The target is a Bacillota protein annotated as "Transcriptional", or possibly one domain of it.

Target sequence: MDKILSLLRNNARLSHRELGVMLGISEAEAALRIKKLEDEGIIKGYLTICNESKIDQAPVHAMIELKVVPMKEFGFQDIANRVVALEAVDSVYLMAGDYDLAVFVKGKTMQEVATFVAKRLATLDSVISTNTHFILNKYKENGIMLEDGSTQDIRSTLKSE

Starting nanobody sequence: EVQLVESGGGLVQPGGSLRLSCAASGFTFRRHAMSWVRQAPGKGLEWIGRIDLADYTEYNPSLQSLVTISRDNSKNTLYLQMNSLRAEDTATYYCARNDPADPFEFEYWGQGTTVTVSS

All structures and outcomes here are computed predictions, and none has been confirmed by experiment.

## Round 1

Problem: In the binder, Ala33 of CDR1 makes a backbone hydrogen bond to target Glu87, while Ala54 of CDR2 has no lasting contact. What does p.Ala33Thr/p.Ala54Gly do?

Solution: It is predicted to improve binding and gives the new working design. Thr33 keeps the hydrogen bond, Gly54 stays off the interface, and binder Arg50 no longer lies near target Arg82. Reduced repulsion may help, but neither mutation can be credited alone.

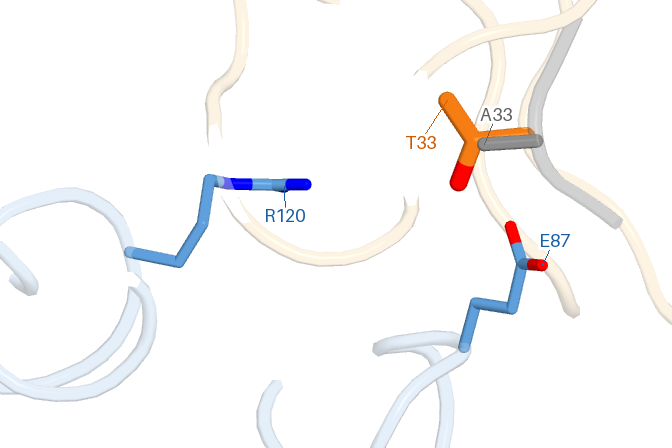
The p.Ala33Thr site, old side chain gray and new orange, with target Glu87 and Arg120 in blue. Throughout, dashed lines are the polar contacts of just the one model drawn; the discussion ignores those that don't recur across predictions.

## Round 2

Problem: In the binder's CDR3, Asn98 grazes target Glu87, and Ala101 rests against target Glu112, Thr115 and Phe116. How does p.Asn98Tyr/p.Ala101Gly fare?

Solution: The pair is predicted to impair binding greatly and is dropped. Tyr98 only brushes target Glu87 and Arg120, and Gly101 skims target Thr115, Phe116 and Lys119. Losing the alanine methyl may loosen packing, though the bulky tyrosine could also disturb the loop.

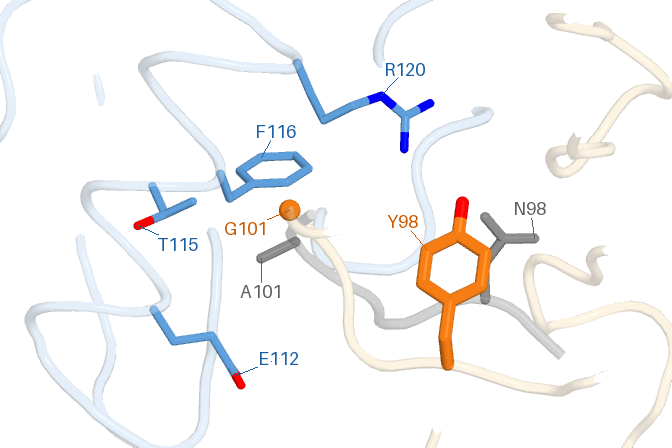
The p.Asn98Tyr/p.Ala101Gly sites with target Glu112, Thr115, Phe116 and Arg120.

## Round 3

Problem: Binder Arg50, in CDR2, lies near another positive charge, target Arg120. What follows from reversing its charge with p.Arg50Glu?

Solution: The reversal is predicted to impair binding, so Arg50 stays. Glu50 does form a salt bridge with Arg120, which leaves the result unexplained by the contacts.

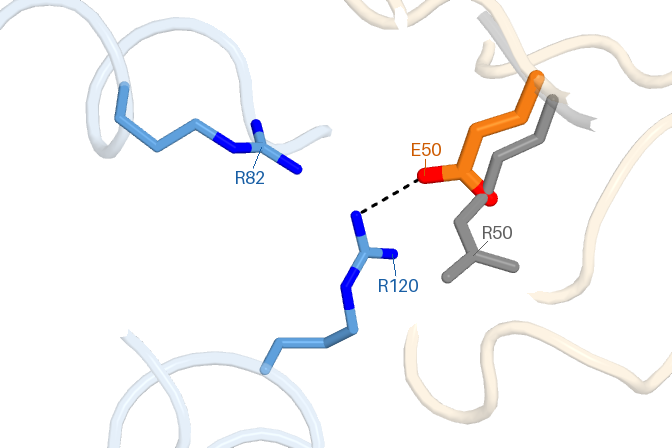
The p.Arg50Glu site with target Arg82 and Arg120.

## Round 4

Problem: Binder Thr33 hydrogen-bonds to target Glu87. Asp52, in CDR2, forms salt bridges with target Arg82 and Arg120 and touches Ala85. What comes of p.Thr33Ala/p.Asp52Leu?

Solution: Predicted binding is severely impaired, and the pair is discarded. The binder can no longer be placed reliably on the target. Since the starting design tolerates Ala33, the likelier cause is leucine's inability to pair with the arginines.

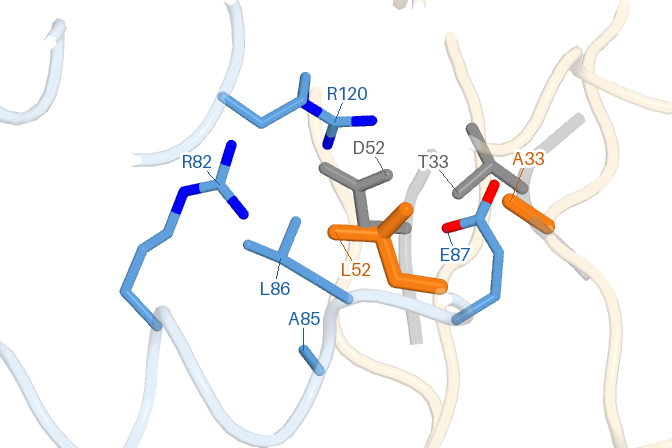
The p.Thr33Ala/p.Asp52Leu sites with target Arg82, Ala85, Glu87 and Arg120.

## Round 5

Problem: Binder Arg31, in CDR1, grazes target Glu87. Leu53, in CDR2, lies against target Ala85 and Glu87, its backbone hydrogen-bonded to that of Ala85. What is the effect of p.Arg31Gln/p.Leu53Phe?

Solution: It is predicted to impair binding sharply and is not kept. No dependable arrangement of the complex emerges. A rigid ring may fit poorly where the backbones meet, but its effect is not isolated.

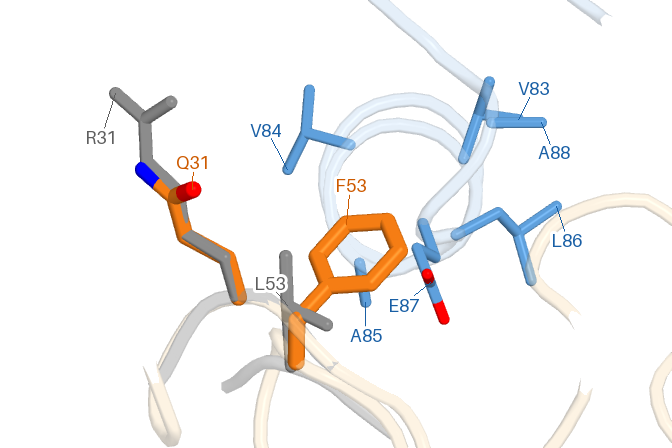
The p.Arg31Gln/p.Leu53Phe variant overlaid on the earlier pose, with target Val83 through Ala88.

## Round 6

Problem: Binder His32 (CDR1) and Pro100 (CDR3) both touch target Glu87, and the histidine also hydrogen-bonds to it. How does the design respond to p.His32Asp/p.Pro100His?

Solution: The mutations are predicted to impair binding heavily, so the working design stands. The binder's position becomes uncertain. Aspartate could repel Glu87, and removing proline could relax a useful loop shape.

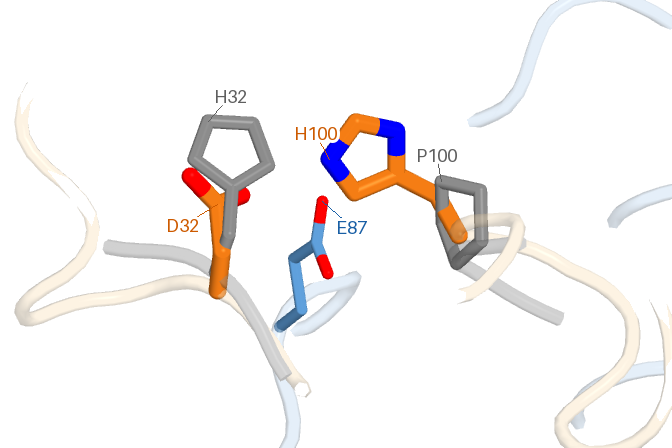
The p.His32Asp/p.Pro100His variant overlaid on the earlier pose, with target Glu87.

## Round 7

Problem: Binder Arg31 brushes target Glu87, while Asp102 in CDR3 lies against target Lys119 and forms a salt bridge with it. What happens with p.Arg31Tyr/p.Asp102Leu?

Solution: A large impairment of binding is predicted, and both mutations are dropped. The modelled complex is too uncertain to show new contacts. Losing the charge partner of Lys119 is a plausible cause.

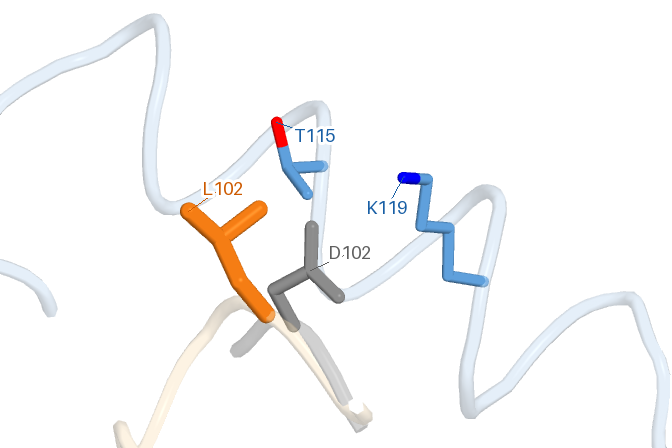
The p.Asp102Leu site overlaid on the earlier pose, with target Thr115 and Lys119.

## Round 8

Problem: Binder Ala101 meets target Glu112, Thr115 and Phe116. What does enlarging it through p.Ala101Phe do?

Solution: This is predicted to improve binding and joins the working design. Phe101 retains contact with target Glu112 and Phe116 and reaches Ala88, Lys106 and Gly107, while binder Asp102 takes over the contact with Thr115. The ring probably buries surface that a methyl group cannot cover.

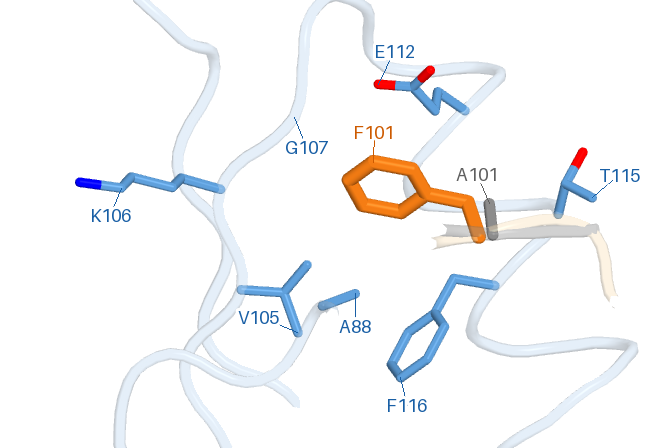
The p.Ala101Phe site with target Ala88, Val105, Lys106, Gly107, Glu112, Thr115 and Phe116.

## Round 9

Problem: Binder Asp52 pairs with target Arg82 and Arg120, whereas Asp99 in CDR3 sits near the similarly charged target Glu112. How does p.Asp52Tyr/p.Asp99Asn turn out?

Solution: It is predicted to impair binding greatly and is set aside. No trustworthy placement of the binder remains. Any relief of repulsion at position 99 is probably outweighed by putting a large, neutral ring beside the arginines.

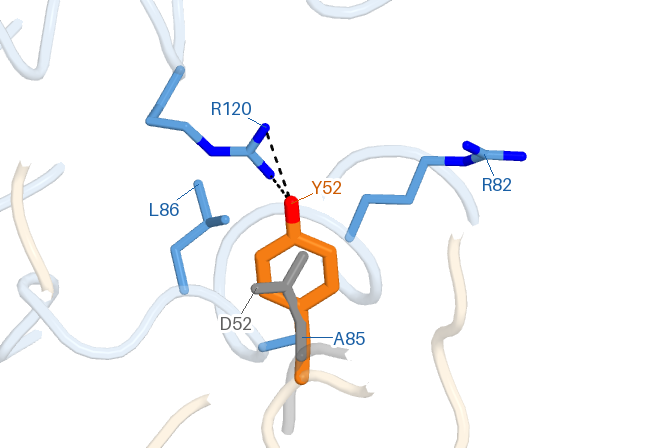
The p.Asp52Tyr site with target Arg82, Ala85, Leu86 and Arg120.

## Round 10

Problem: Binder Asp55 (CDR2) has no persistent contact, and Pro103 (CDR3) leans on target Lys119 and Arg120. What results from p.Asp55Ser/p.Pro103Glu?

Solution: Predicted binding is strongly impaired, so neither mutation is kept. Ser55 remains off the interface. Glu103 gains a salt bridge to Arg120, but binder Asp102 loses target Thr115 and Lys119. Proline may be what holds its neighbour in position.

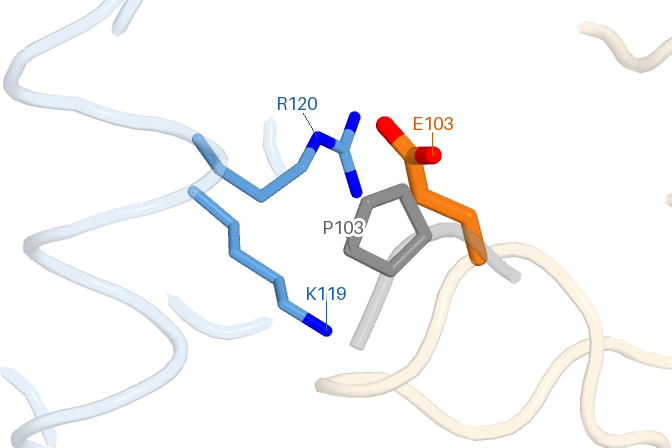
The p.Pro103Glu site with target Lys119 and Arg120.

## Round 11

Problem: Binder Asp52 bridges target Arg82 and Arg120, and binder Phe101 covers the target patch around Ala88 and Phe116. What does p.Asp52Glu/p.Phe101Arg bring?

Solution: The combination is predicted to impair binding severely and is rejected. How the chains meet becomes unclear. Glutamate keeps the charge but may be too long, and arginine may suit the partly nonpolar patch poorly. Either could be responsible.

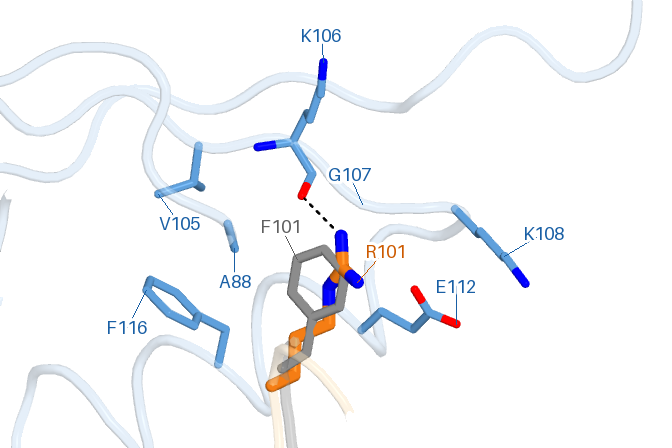
The p.Phe101Arg site with target Ala88, Val105 through Lys108, Glu112 and Phe116.

## Round 12

Problem: Binder Arg31 and Asn98 each touch target Glu87 lightly. What is the outcome of p.Arg31Tyr/p.Asn98Pro?

Solution: Binding is predicted to stay about the same, and the working design is retained. Tyr31 still grazes Glu87, while Pro98 has no stable contact. Both positions seem peripheral, which points to p.Asp102Leu as the likelier cause in round 7.

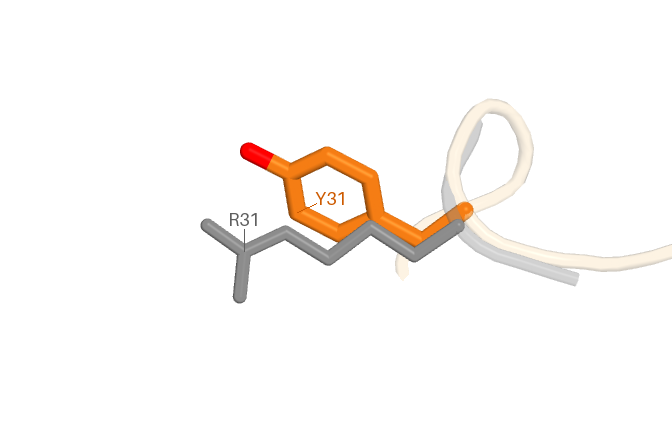
The p.Arg31Tyr site, with no target residue near enough to draw.

## Round 13

Problem: Binder Thr33 holds target Glu87 through a backbone hydrogen bond. How does p.Thr33His affect the design?

Solution: This single mutation is predicted to impair binding greatly, so threonine stays. The complex cannot be modelled with confidence. Alanine and threonine both support the bond, suggesting that histidine's ring is too bulky here.

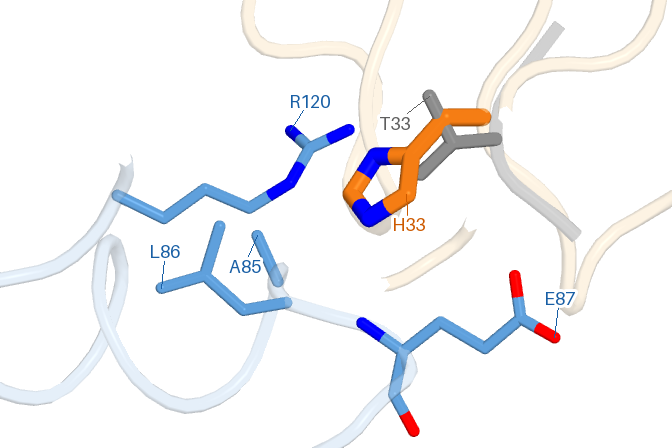
The p.Thr33His site with target Ala85, Leu86, Glu87 and Arg120.

## Round 14

Problem: Binder Arg31 skims target Glu87, and binder Asp52 contacts target Arg82, Ala85 and Arg120. What follows from p.Arg31Met/p.Asp52Asn?

Solution: Together they are predicted to impair binding sharply and are discarded. Met31 still brushes Glu87. Asn52 keeps the Ala85 contact but loses both salt bridges, and binder Glu58 switches from Arg82 to Arg120. Because asparagine nearly matches aspartate in size, the missing charge is the likely explanation.

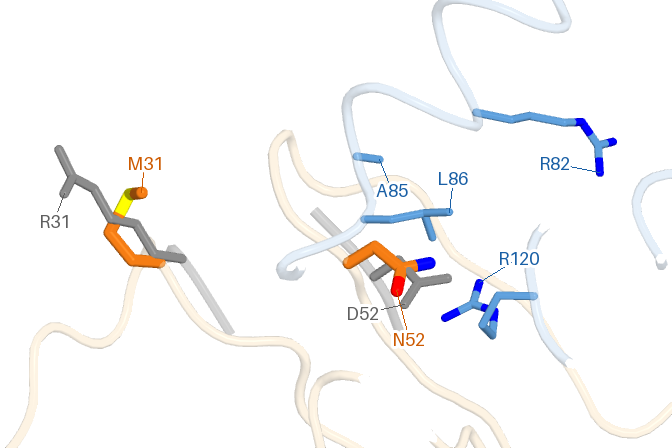
The p.Arg31Met/p.Asp52Asn sites with target Arg82, Ala85, Leu86 and Arg120.

## Round 15

Problem: Binder His32 touches and hydrogen-bonds to target Glu87, while Phe104 in CDR3 has no regular partner. How does p.His32Lys/p.Phe104Glu fare?

Solution: The pair is predicted to improve binding and enters the working design. Lys32 forms a salt bridge with Glu87, and Glu104 forms one with target Lys119. Both complement a target charge and may contribute, though their shares are unknown.

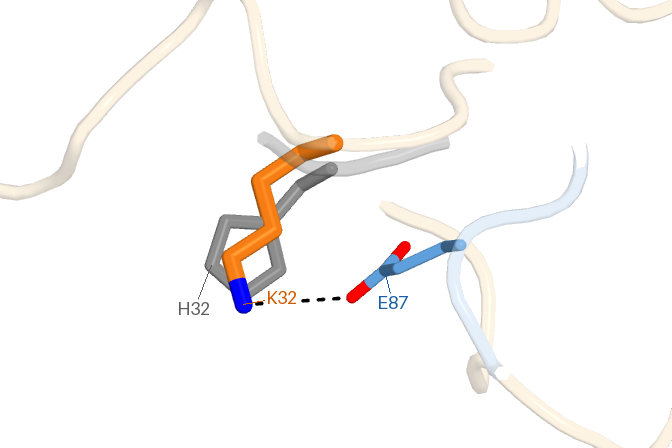
The p.His32Lys site with target Glu87.

## Round 16

Problem: Binder Phe101 now contacts target Ala88, Val105, Lys106, Gly107, Glu112 and Phe116. What happens with p.Phe101Thr?

Solution: Threonine is predicted to impair binding, and phenylalanine stays. Thr101 reaches only Glu112 and Phe116. Like alanine, it is probably too small to cover the patch.

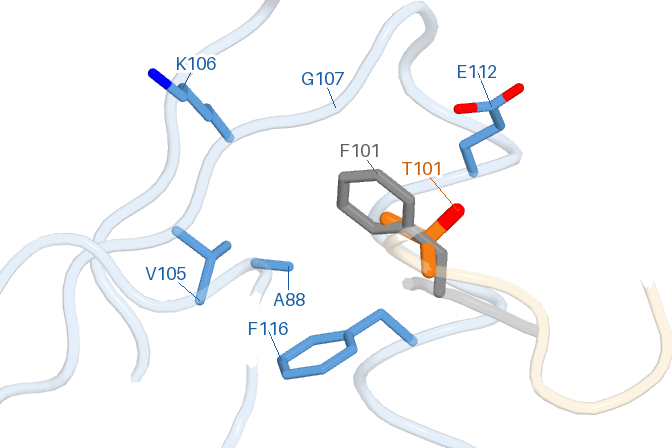
The p.Phe101Thr site with target Ala88, Val105, Lys106, Gly107, Glu112 and Phe116.

## Round 17

Problem: Binder Asp102 rests on target Thr115 and Lys119, forming a salt bridge with the lysine. What does p.Asp102Pro do?

Solution: It is predicted to impair binding and is not adopted. Pro102 touches target Thr115, Phe116, Lys119 and Arg120 but cannot form the salt bridge. Binder Asp52 also loses its bridge to Arg120, although Glu104 gains one. The broader packing apparently fails to offset the disrupted charge pairs.

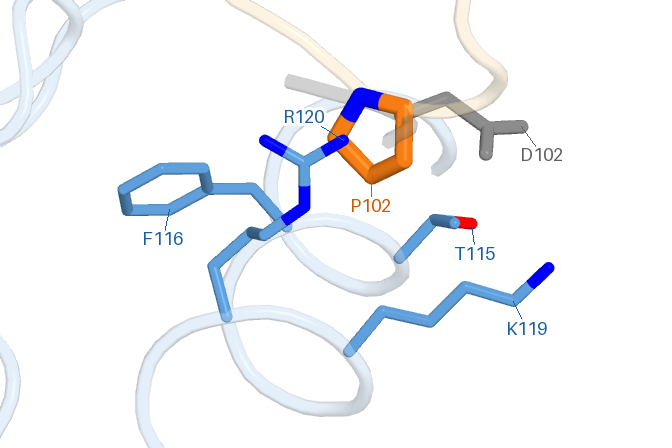
The p.Asp102Pro site with target Thr115, Phe116, Lys119 and Arg120.

## The resulting design

The best design comes from round 15 and carries p.His32Lys/p.Ala33Thr/p.Ala54Gly/p.Ala101Phe/p.Phe104Glu. Together these mutations are predicted to improve binding greatly over the start, with a confidently modelled interface.

Final sequence: EVQLVESGGGLVQPGGSLRLSCAASGFTFRRKTMSWVRQAPGKGLEWIGRIDLGDYTEYNPSLQSLVTISRDNSKNTLYLQMNSLRAEDTATYYCARNDPFDPEEFEYWGQGTTVTVSS

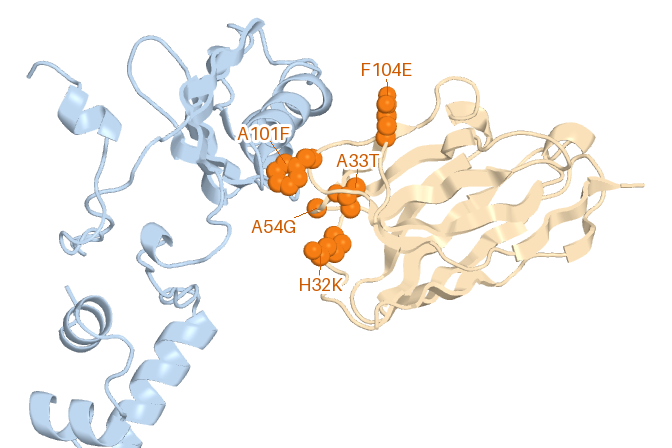
The whole final complex, target pale blue and binder pale orange, with side chains that differ from the start as orange spheres.

The predictions favor a binder that matches this target's charges and covers its partly nonpolar patch. Binder Asp52, supported by Glu58, meets the target's Arg82 and Arg120 region, and every variant replacing Asp52 fares much worse, although each carries another mutation too. Acidic binder residues at 102 and 104 suit target Lys119, while lysine at 32 and a small residue at 33 suit target Glu87. Phenylalanine at binder position 101, against target Ala88, Val105 and Phe116, is the one gain traced to a single mutation.

The predictions also favor keeping binder Leu53, Pro100 and Pro103, on the evidence of paired mutations, while position 31 appears more tolerant. They argue against bulk at 33, small side chains at 101 and loss of charge at 52 or 102. They also caution against judging a mutation by a new salt bridge alone, since the variants with glutamate at 50 or 103 each gain one and are still predicted to bind less well.